Student: The target is an LTXXQ motif family protein from Marinoscillum.

Target sequence: MNALKVTMFAALICLGYQGMAQRGSFDPAERVSQEKQNVLESMEDLTEDQQVVIDQIYENHLEKVQEITASTDGPSPEVREKMMVINKEKNELMKDVLSDEQYAKYEQLIARKGRGPRGK

Starting minibinder: SEEERRLLKIVRRLARRVGFEDEIPAIFRELMRQGYSPYEIIIILINIIIELLDAMHRRRGRRPRPR

The two are predicted to dock like this:
Amino acid sequence: MNALKVTMFAALICLGYQGMAQRGSFDPAERVSQEKQNVLESMEDLTEDQQVVIDQIYENHLEKVQEITASTDGPSPEVREKMMVINKEKNELMKDVLSDEQYAKYEQLIARKGRGPRGK
Amino acid sequence: SEEERRLLKIVRRLARRVGFEDEIPAIFRELMRQGYSPYEIIIILINIIIELLDAMHRRRGRRPRPR
């Protein structure tokens, strides 16, 4: 019963939100999954072995995100601070895996928000 | 396999950053003895190294706590 309702709801959202989905903005775990997909798809020069290690880095990151969100009753300054710390840790892991040139591309990919205070 | 060999090169490189490289052969041998496949062992090693790198990065961001 719940699976049927979820499937029907997800289908409606997917059909109506293909170009306008903002699930990553509302759900930190969803945002992590979208970022991972964007990195793996946009960085054409990743080797197969780099991709495997990156998969594990993101799995580690996702686990931390889920622990933070499970241990609190919602957004708070504490949650924000913890999320910033683990994001920094993830980026340092990526820096260890990627070449300097690849890391620069990665930083640009994860900094994109469509719209930012800097604009350009 | 070739994939496993290349993966192990990355694992060793990352382990070097945390001073874990010398432990890898013994750990690999022990996990083989316990019945893990080479690919499973590589994934386990990656996760161990990720945890060690995280711990190392945290120490770099702060001075060690006084005792």

Every structure and binding effect here is a computed estimate that has not been tested experimentally.

In the first trial, is there any binding penalty from H57R?

Tutor: Yes, a penalty is predicted. His57, on the binder's third helix, hydrogen-bonds to the target's Glu92 and rests against it. Arginine might seem a natural partner for glutamate, but the variant has no reliable docked structure. The compact ring may fit better than a long, flexible chain. The starting design remains the parent, the best design so far.

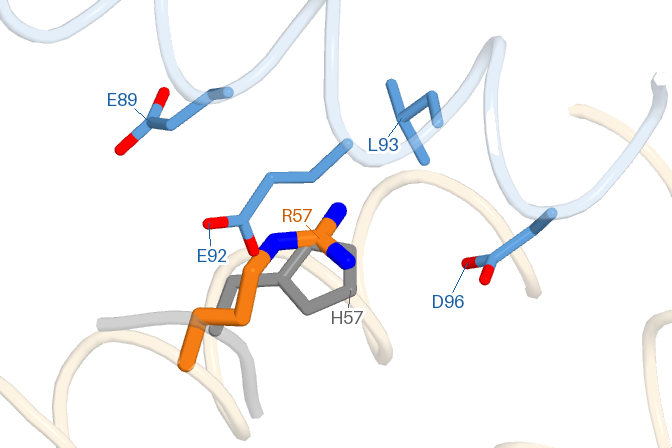
H57R laid onto the parent's pose near target Glu89, Glu92, Leu93 and Asp96, with the old side chain gray, the new one orange and target residues blue. In every panel, a dashed line is a polar contact in that particular model; the text follows the consensus of the predictions, so the two can differ.

Student: Does L14H leave binding unchanged?

Tutor: No, predicted binding drops sharply. Leu14, on the binder's first helix, lies against target Asp96. With histidine, the binder's placement becomes uncertain. A polar, rigid ring may be a poor replacement for leucine's nonpolar surface.

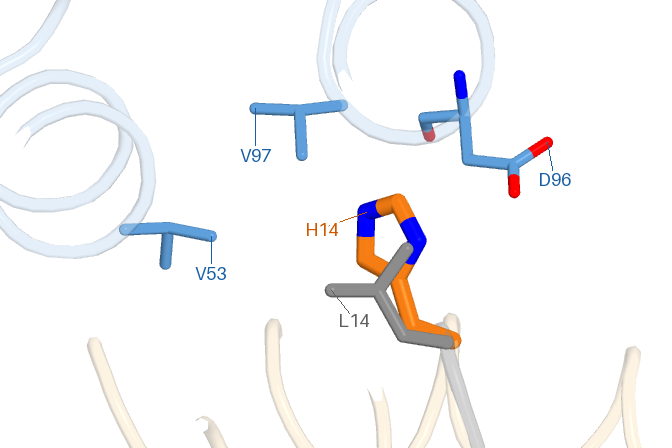
L14H overlaid on the parent's pose beside target Val53, Asp96 and Val97.

Student: Is L14E something I'd regret ordering, binding-wise?

Tutor: Probably; modelled binding gets much worse. Again there is no dependable pose. Glutamate would bring a negative charge to where leucine touches target Asp96, plausibly adding repulsion to the loss of nonpolar packing.

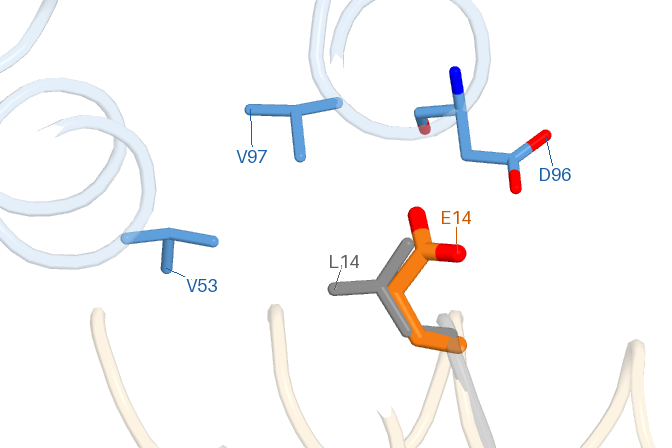
L14E superimposed on the parent's pose, with target Val53, Asp96 and Val97.

Student: Does R58Y reduce the binder's affinity for the target?

Tutor: Yes, computed affinity decreases. The binder's Arg58, on helix 3, forms a salt bridge with target Glu89, though it also sits near the positive Lys64. Tyrosine can offer neither the bridge nor the repulsion, and its contacts are uncertain. I infer that the attraction is worth more than the repulsion costs.

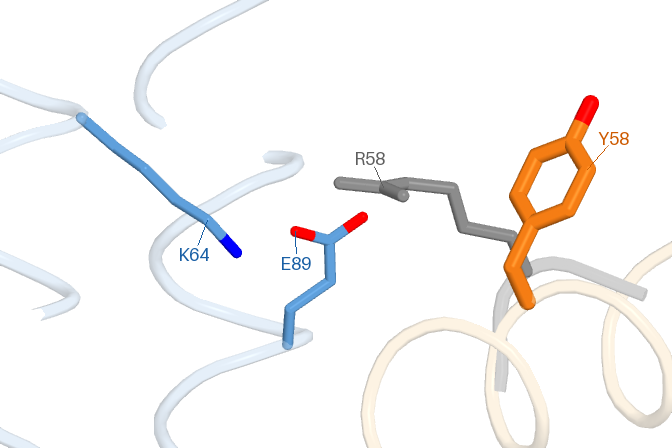
R58Y with target Lys64 and Glu89.

Student: I'm worried I46L might wreck binding. Should I be?

Tutor: Somewhat; binding is predicted to worsen. Ile46, on binder helix 3, nestles against target Val53 and Gln56, whereas the leucine variant has no convincing placement. The two side chains are the same size, so where they branch probably matters.

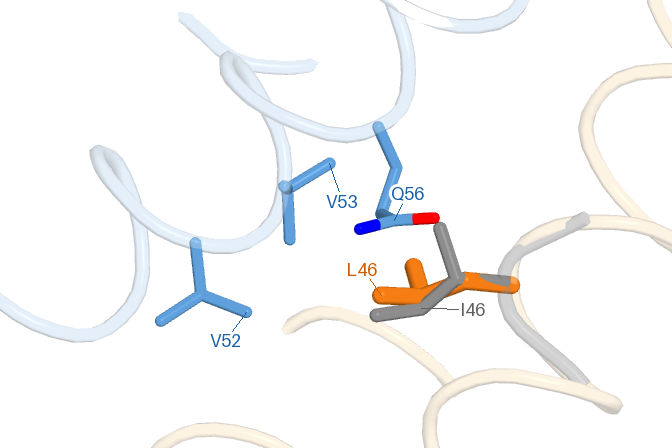
I46L laid onto the parent's pose near target Val52, Val53 and Gln56.

Student: Does the I43V variant weaken or strengthen the binder's association with the target?

Tutor: It strengthens it in the prediction, so this becomes the parent. On binder helix 3, valine touches target Gln56 just as isoleucine does, but the pose shifts. The binder's Ile10 now reaches target Val97, Leu14 reaches Leu93, and Arg17 hydrogen-bonds to the backbone of Glu92.

In exchange, binder Ile50 leaves Gln56, Glu51 loses its hydrogen bond to Asn60, and Asp54 loses its salt bridge with Lys64. The smaller side chain may let the binder settle more favorably, though no single contact explains the gain.

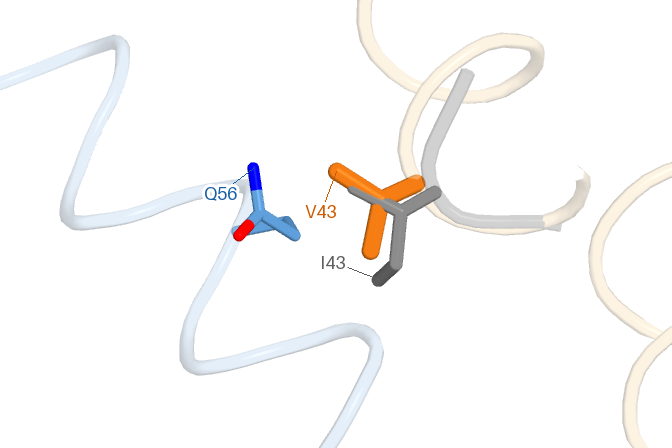
I43V beside target Gln56, with the old binder laid onto the new pose.

Student: Any binding penalty from L14K?

Tutor: Yes, a large predicted one. In this parent, binder Leu14 contacts target Leu93 and Asp96. Lysine could in principle pair with the aspartate, yet no trustworthy pose emerges. Both charges fare badly here, which suggests that leucine's packing matters more than charge matching.

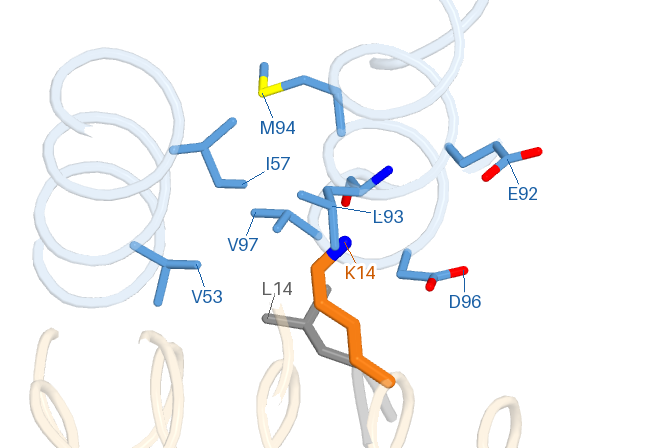
L14K overlaid on the parent's pose among target Val53, Ile57, Glu92, Leu93, Met94, Asp96 and Val97.

Student: Does D54E leave binding unchanged?

Tutor: No, computed binding falls steeply. The parent's Asp54, on helix 3, sits near target Glu89, another negative residue. Glutamate keeps that charge on a longer arm and might bring it closer, although the variant's pose is too uncertain to tell.

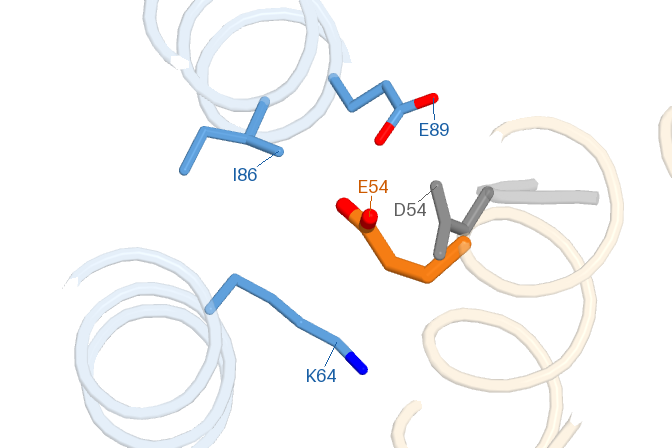
D54E with target Lys64, Ile86 and Glu89.

Student: Is D54I something I'd regret ordering, binding-wise?

Tutor: No, it greatly improves predicted binding and joins I43V in the parent. Isoleucine removes the like-charge pairing and packs against target Glu89 and Leu93. This spot appears to suit a nonpolar group much better than an acid.

The pose shifts again. Binder Ile50 regains target Gln56, Glu51 recovers its hydrogen bond to Asn60, and Arg17 leans on Asp96. The contacts that Ile10, Leu14 and Arg17 picked up with I43V disappear.

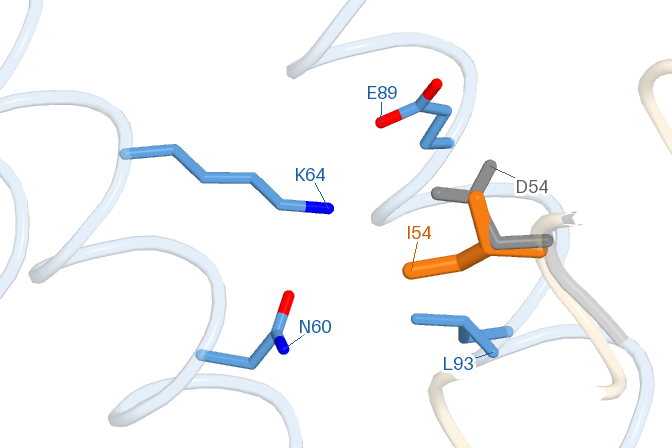
D54I near target Asn60, Lys64, Glu89 and Leu93, with the old binder placed on the new pose.

Student: Does L14F reduce the binder's affinity for the target?

Tutor: Yes, expected affinity decreases greatly. Phenylalanine touches target Asp96 and Val97, as leucine does in this parent. Elsewhere, binder Glu51 gains a salt bridge with Lys64, but Ile10 loses target Gln50 and Leu53 loses Asp96. The bulky ring may disturb neighboring packing. Taken with histidine, glutamate and lysine, this suggests that the site needs leucine's shape as well as its nonpolar character.

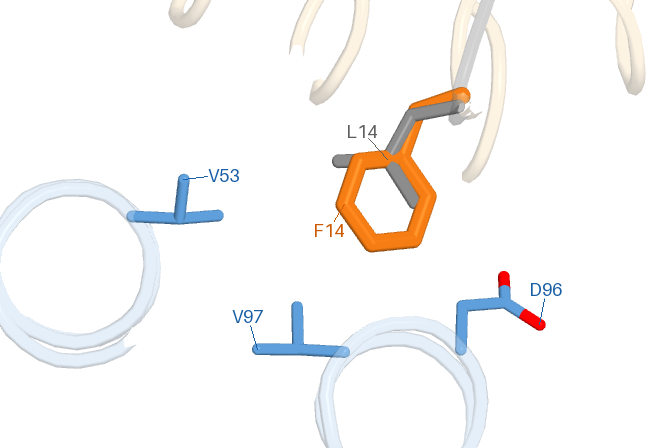
L14F beside target Val53, Asp96 and Val97.

Student: I'm worried about what R13V might do to binding. Should I be?

Tutor: Yes, binding is expected to weaken. In this parent, Arg13 on binder helix 1 hydrogen-bonds to the target backbone at Asp96 and Val97. Valine's short side chain cannot donate such bonds and makes no lasting contact. Binder Leu53 also comes away from Asp96, so the arginine may help secure this region.

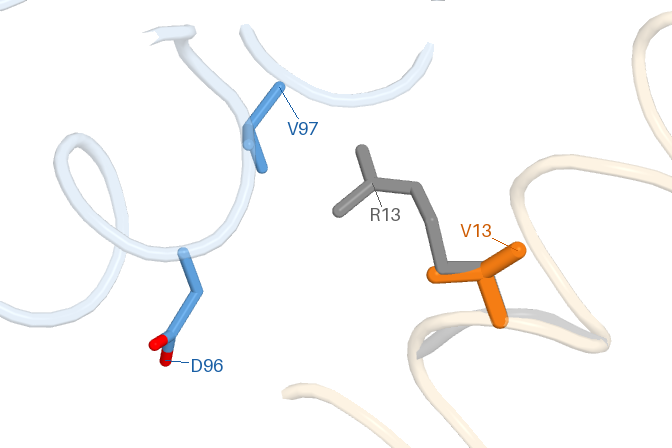
R13V with target Asp96 and Val97.

Student: Does the E51F variant weaken or strengthen the association?

Tutor: It weakens it considerably in the model. Glu51, on binder helix 3, hydrogen-bonds to target Asn60. Phenylalanine cannot make that bond, and the variant lacks a credible docked arrangement. A large hydrophobic ring probably suits this polar spot poorly.

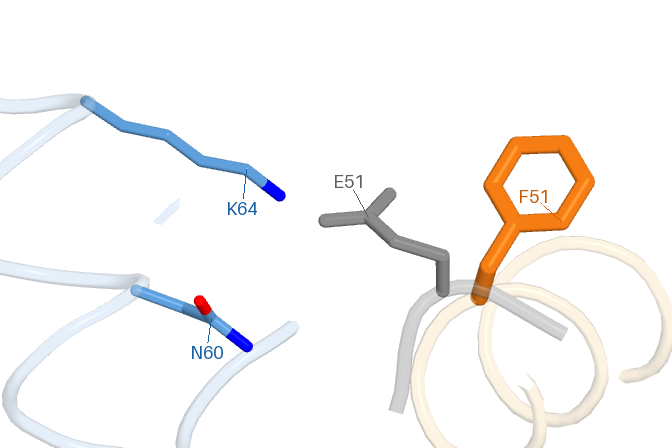
E51F near target Asn60 and Lys64.

Student: Any binding penalty from R17Y?

Tutor: Yes, the predicted penalty is heavy. Arg17, on binder helix 1, both presses against target Asp96 and forms a salt bridge with it. Tyrosine keeps the touch but loses the bridge, which points to the positive charge as the valuable part.

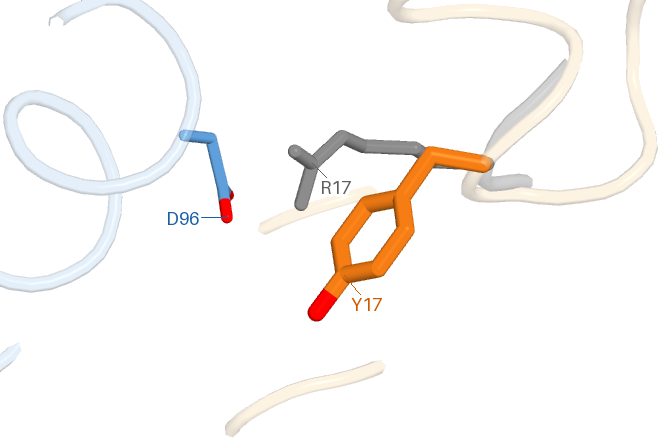
R17Y beside target Asp96.

Student: Does I10L leave binding unchanged?

Tutor: No, predicted binding goes up, and the substitution is carried into the parent. On binder helix 1, leucine meets the same target residues as isoleucine: Asp49, Gln50 and Val53. The contacts don't explain the gain. Leucine may fit more snugly, or its greater preference for helices may help.

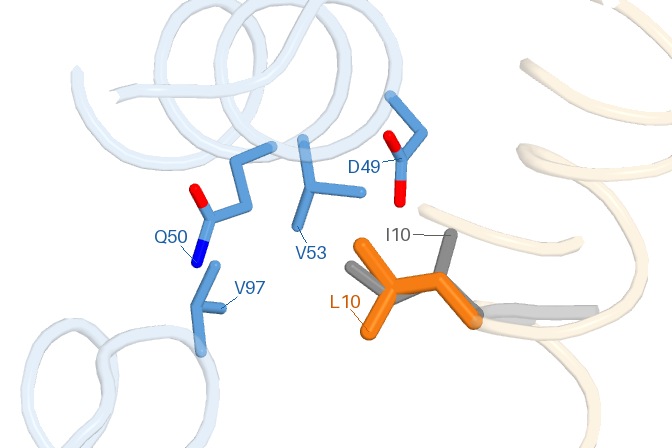
I10L with target Asp49, Gln50, Val53 and Val97.

Student: Is L7M something I'd regret ordering, binding-wise?

Tutor: Probably; computed binding gets worse. At this position on binder helix 1, both side chains lie against target Asp49 and Val52, so the contacts offer no clear reason. Methionine is more flexible and may cost more to hold in place.

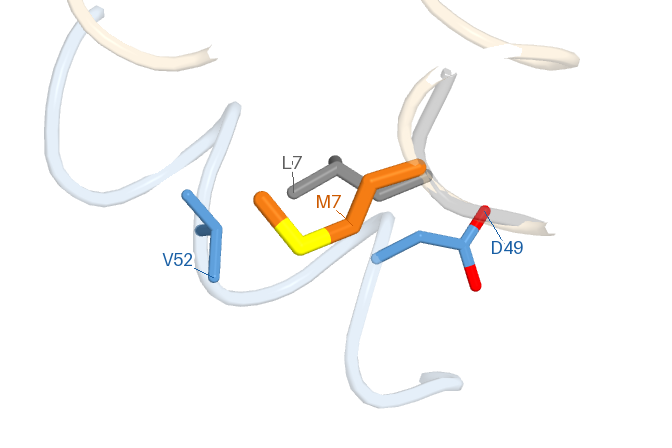
L7M near target Asp49 and Val52, with the old binder laid onto the new pose.

Student: Does P66N reduce the binder's affinity for the target?

Tutor: No, modelled affinity stays about level. Position 66 is in the binder's C-terminal loop, where neither proline nor asparagine keeps a consistent contact with the target. The parent stays as it is.

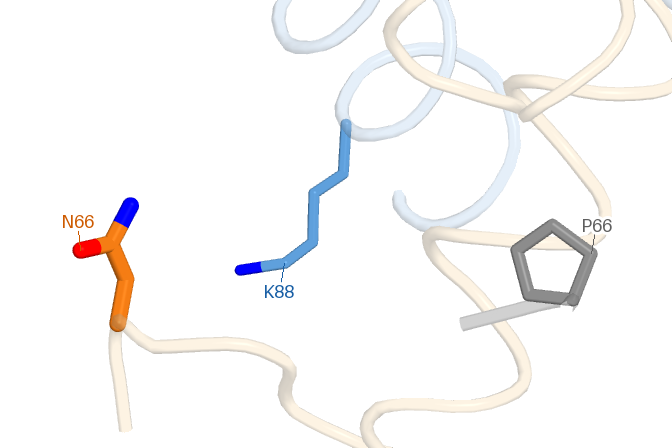
P66N and target Lys88, with the old binder overlaid on the new pose.

Student: Which design comes out best overall?

Tutor: The one combining I43V, D54I and I10L. It is predicted to bind far better than the starting design, with a confidently modelled interface, and D54I gives the largest step.

Final sequence: SEEERRLLKLVRRLARRVGFEDEIPAIFRELMRQGYSPYEIIVILINIIIELLIAMHRRRGRRPRPR

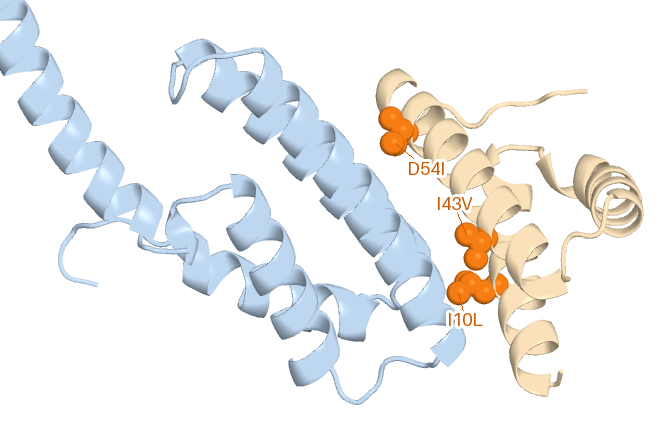
The final complex, with the target pale blue, the binder pale orange and the side chains that differ from the start as orange spheres.

Student: So what does this target want from a binder?

Tutor: The predictions favor closely fitted aliphatic side chains on two helices. On binder helix 1, that means Leu7 and Leu10 against the target's Asp49 to Val53 stretch, and Leu14 against Asp96. On helix 3, Ile46 covers target Val53 and Gln56, while Ile54 meets Glu89 and Leu93. The smaller valine is preferred at binder position 43, though it has no steady target contact in the final model. Binder Ile50 and Leu53 also pack against target Leu93, and Asn47 hydrogen-bonds to Gln56, but these three are not varied.

Around that packing, the predictions favor specific polar partners: binder Arg17 with target Asp96, Arg58 with Glu89, Glu51 with Asn60, and His57 by Glu92 and Asp96. Arg13 is worth keeping too, although its backbone bonds do not appear in the final model.

They argue against an acid at binder position 54, charged or aromatic residues at 14, and aromatic replacements at 17, 51 and 58. Even similar side chains need checking site by site, since leucine is favored over isoleucine at position 10 and the reverse holds at 46.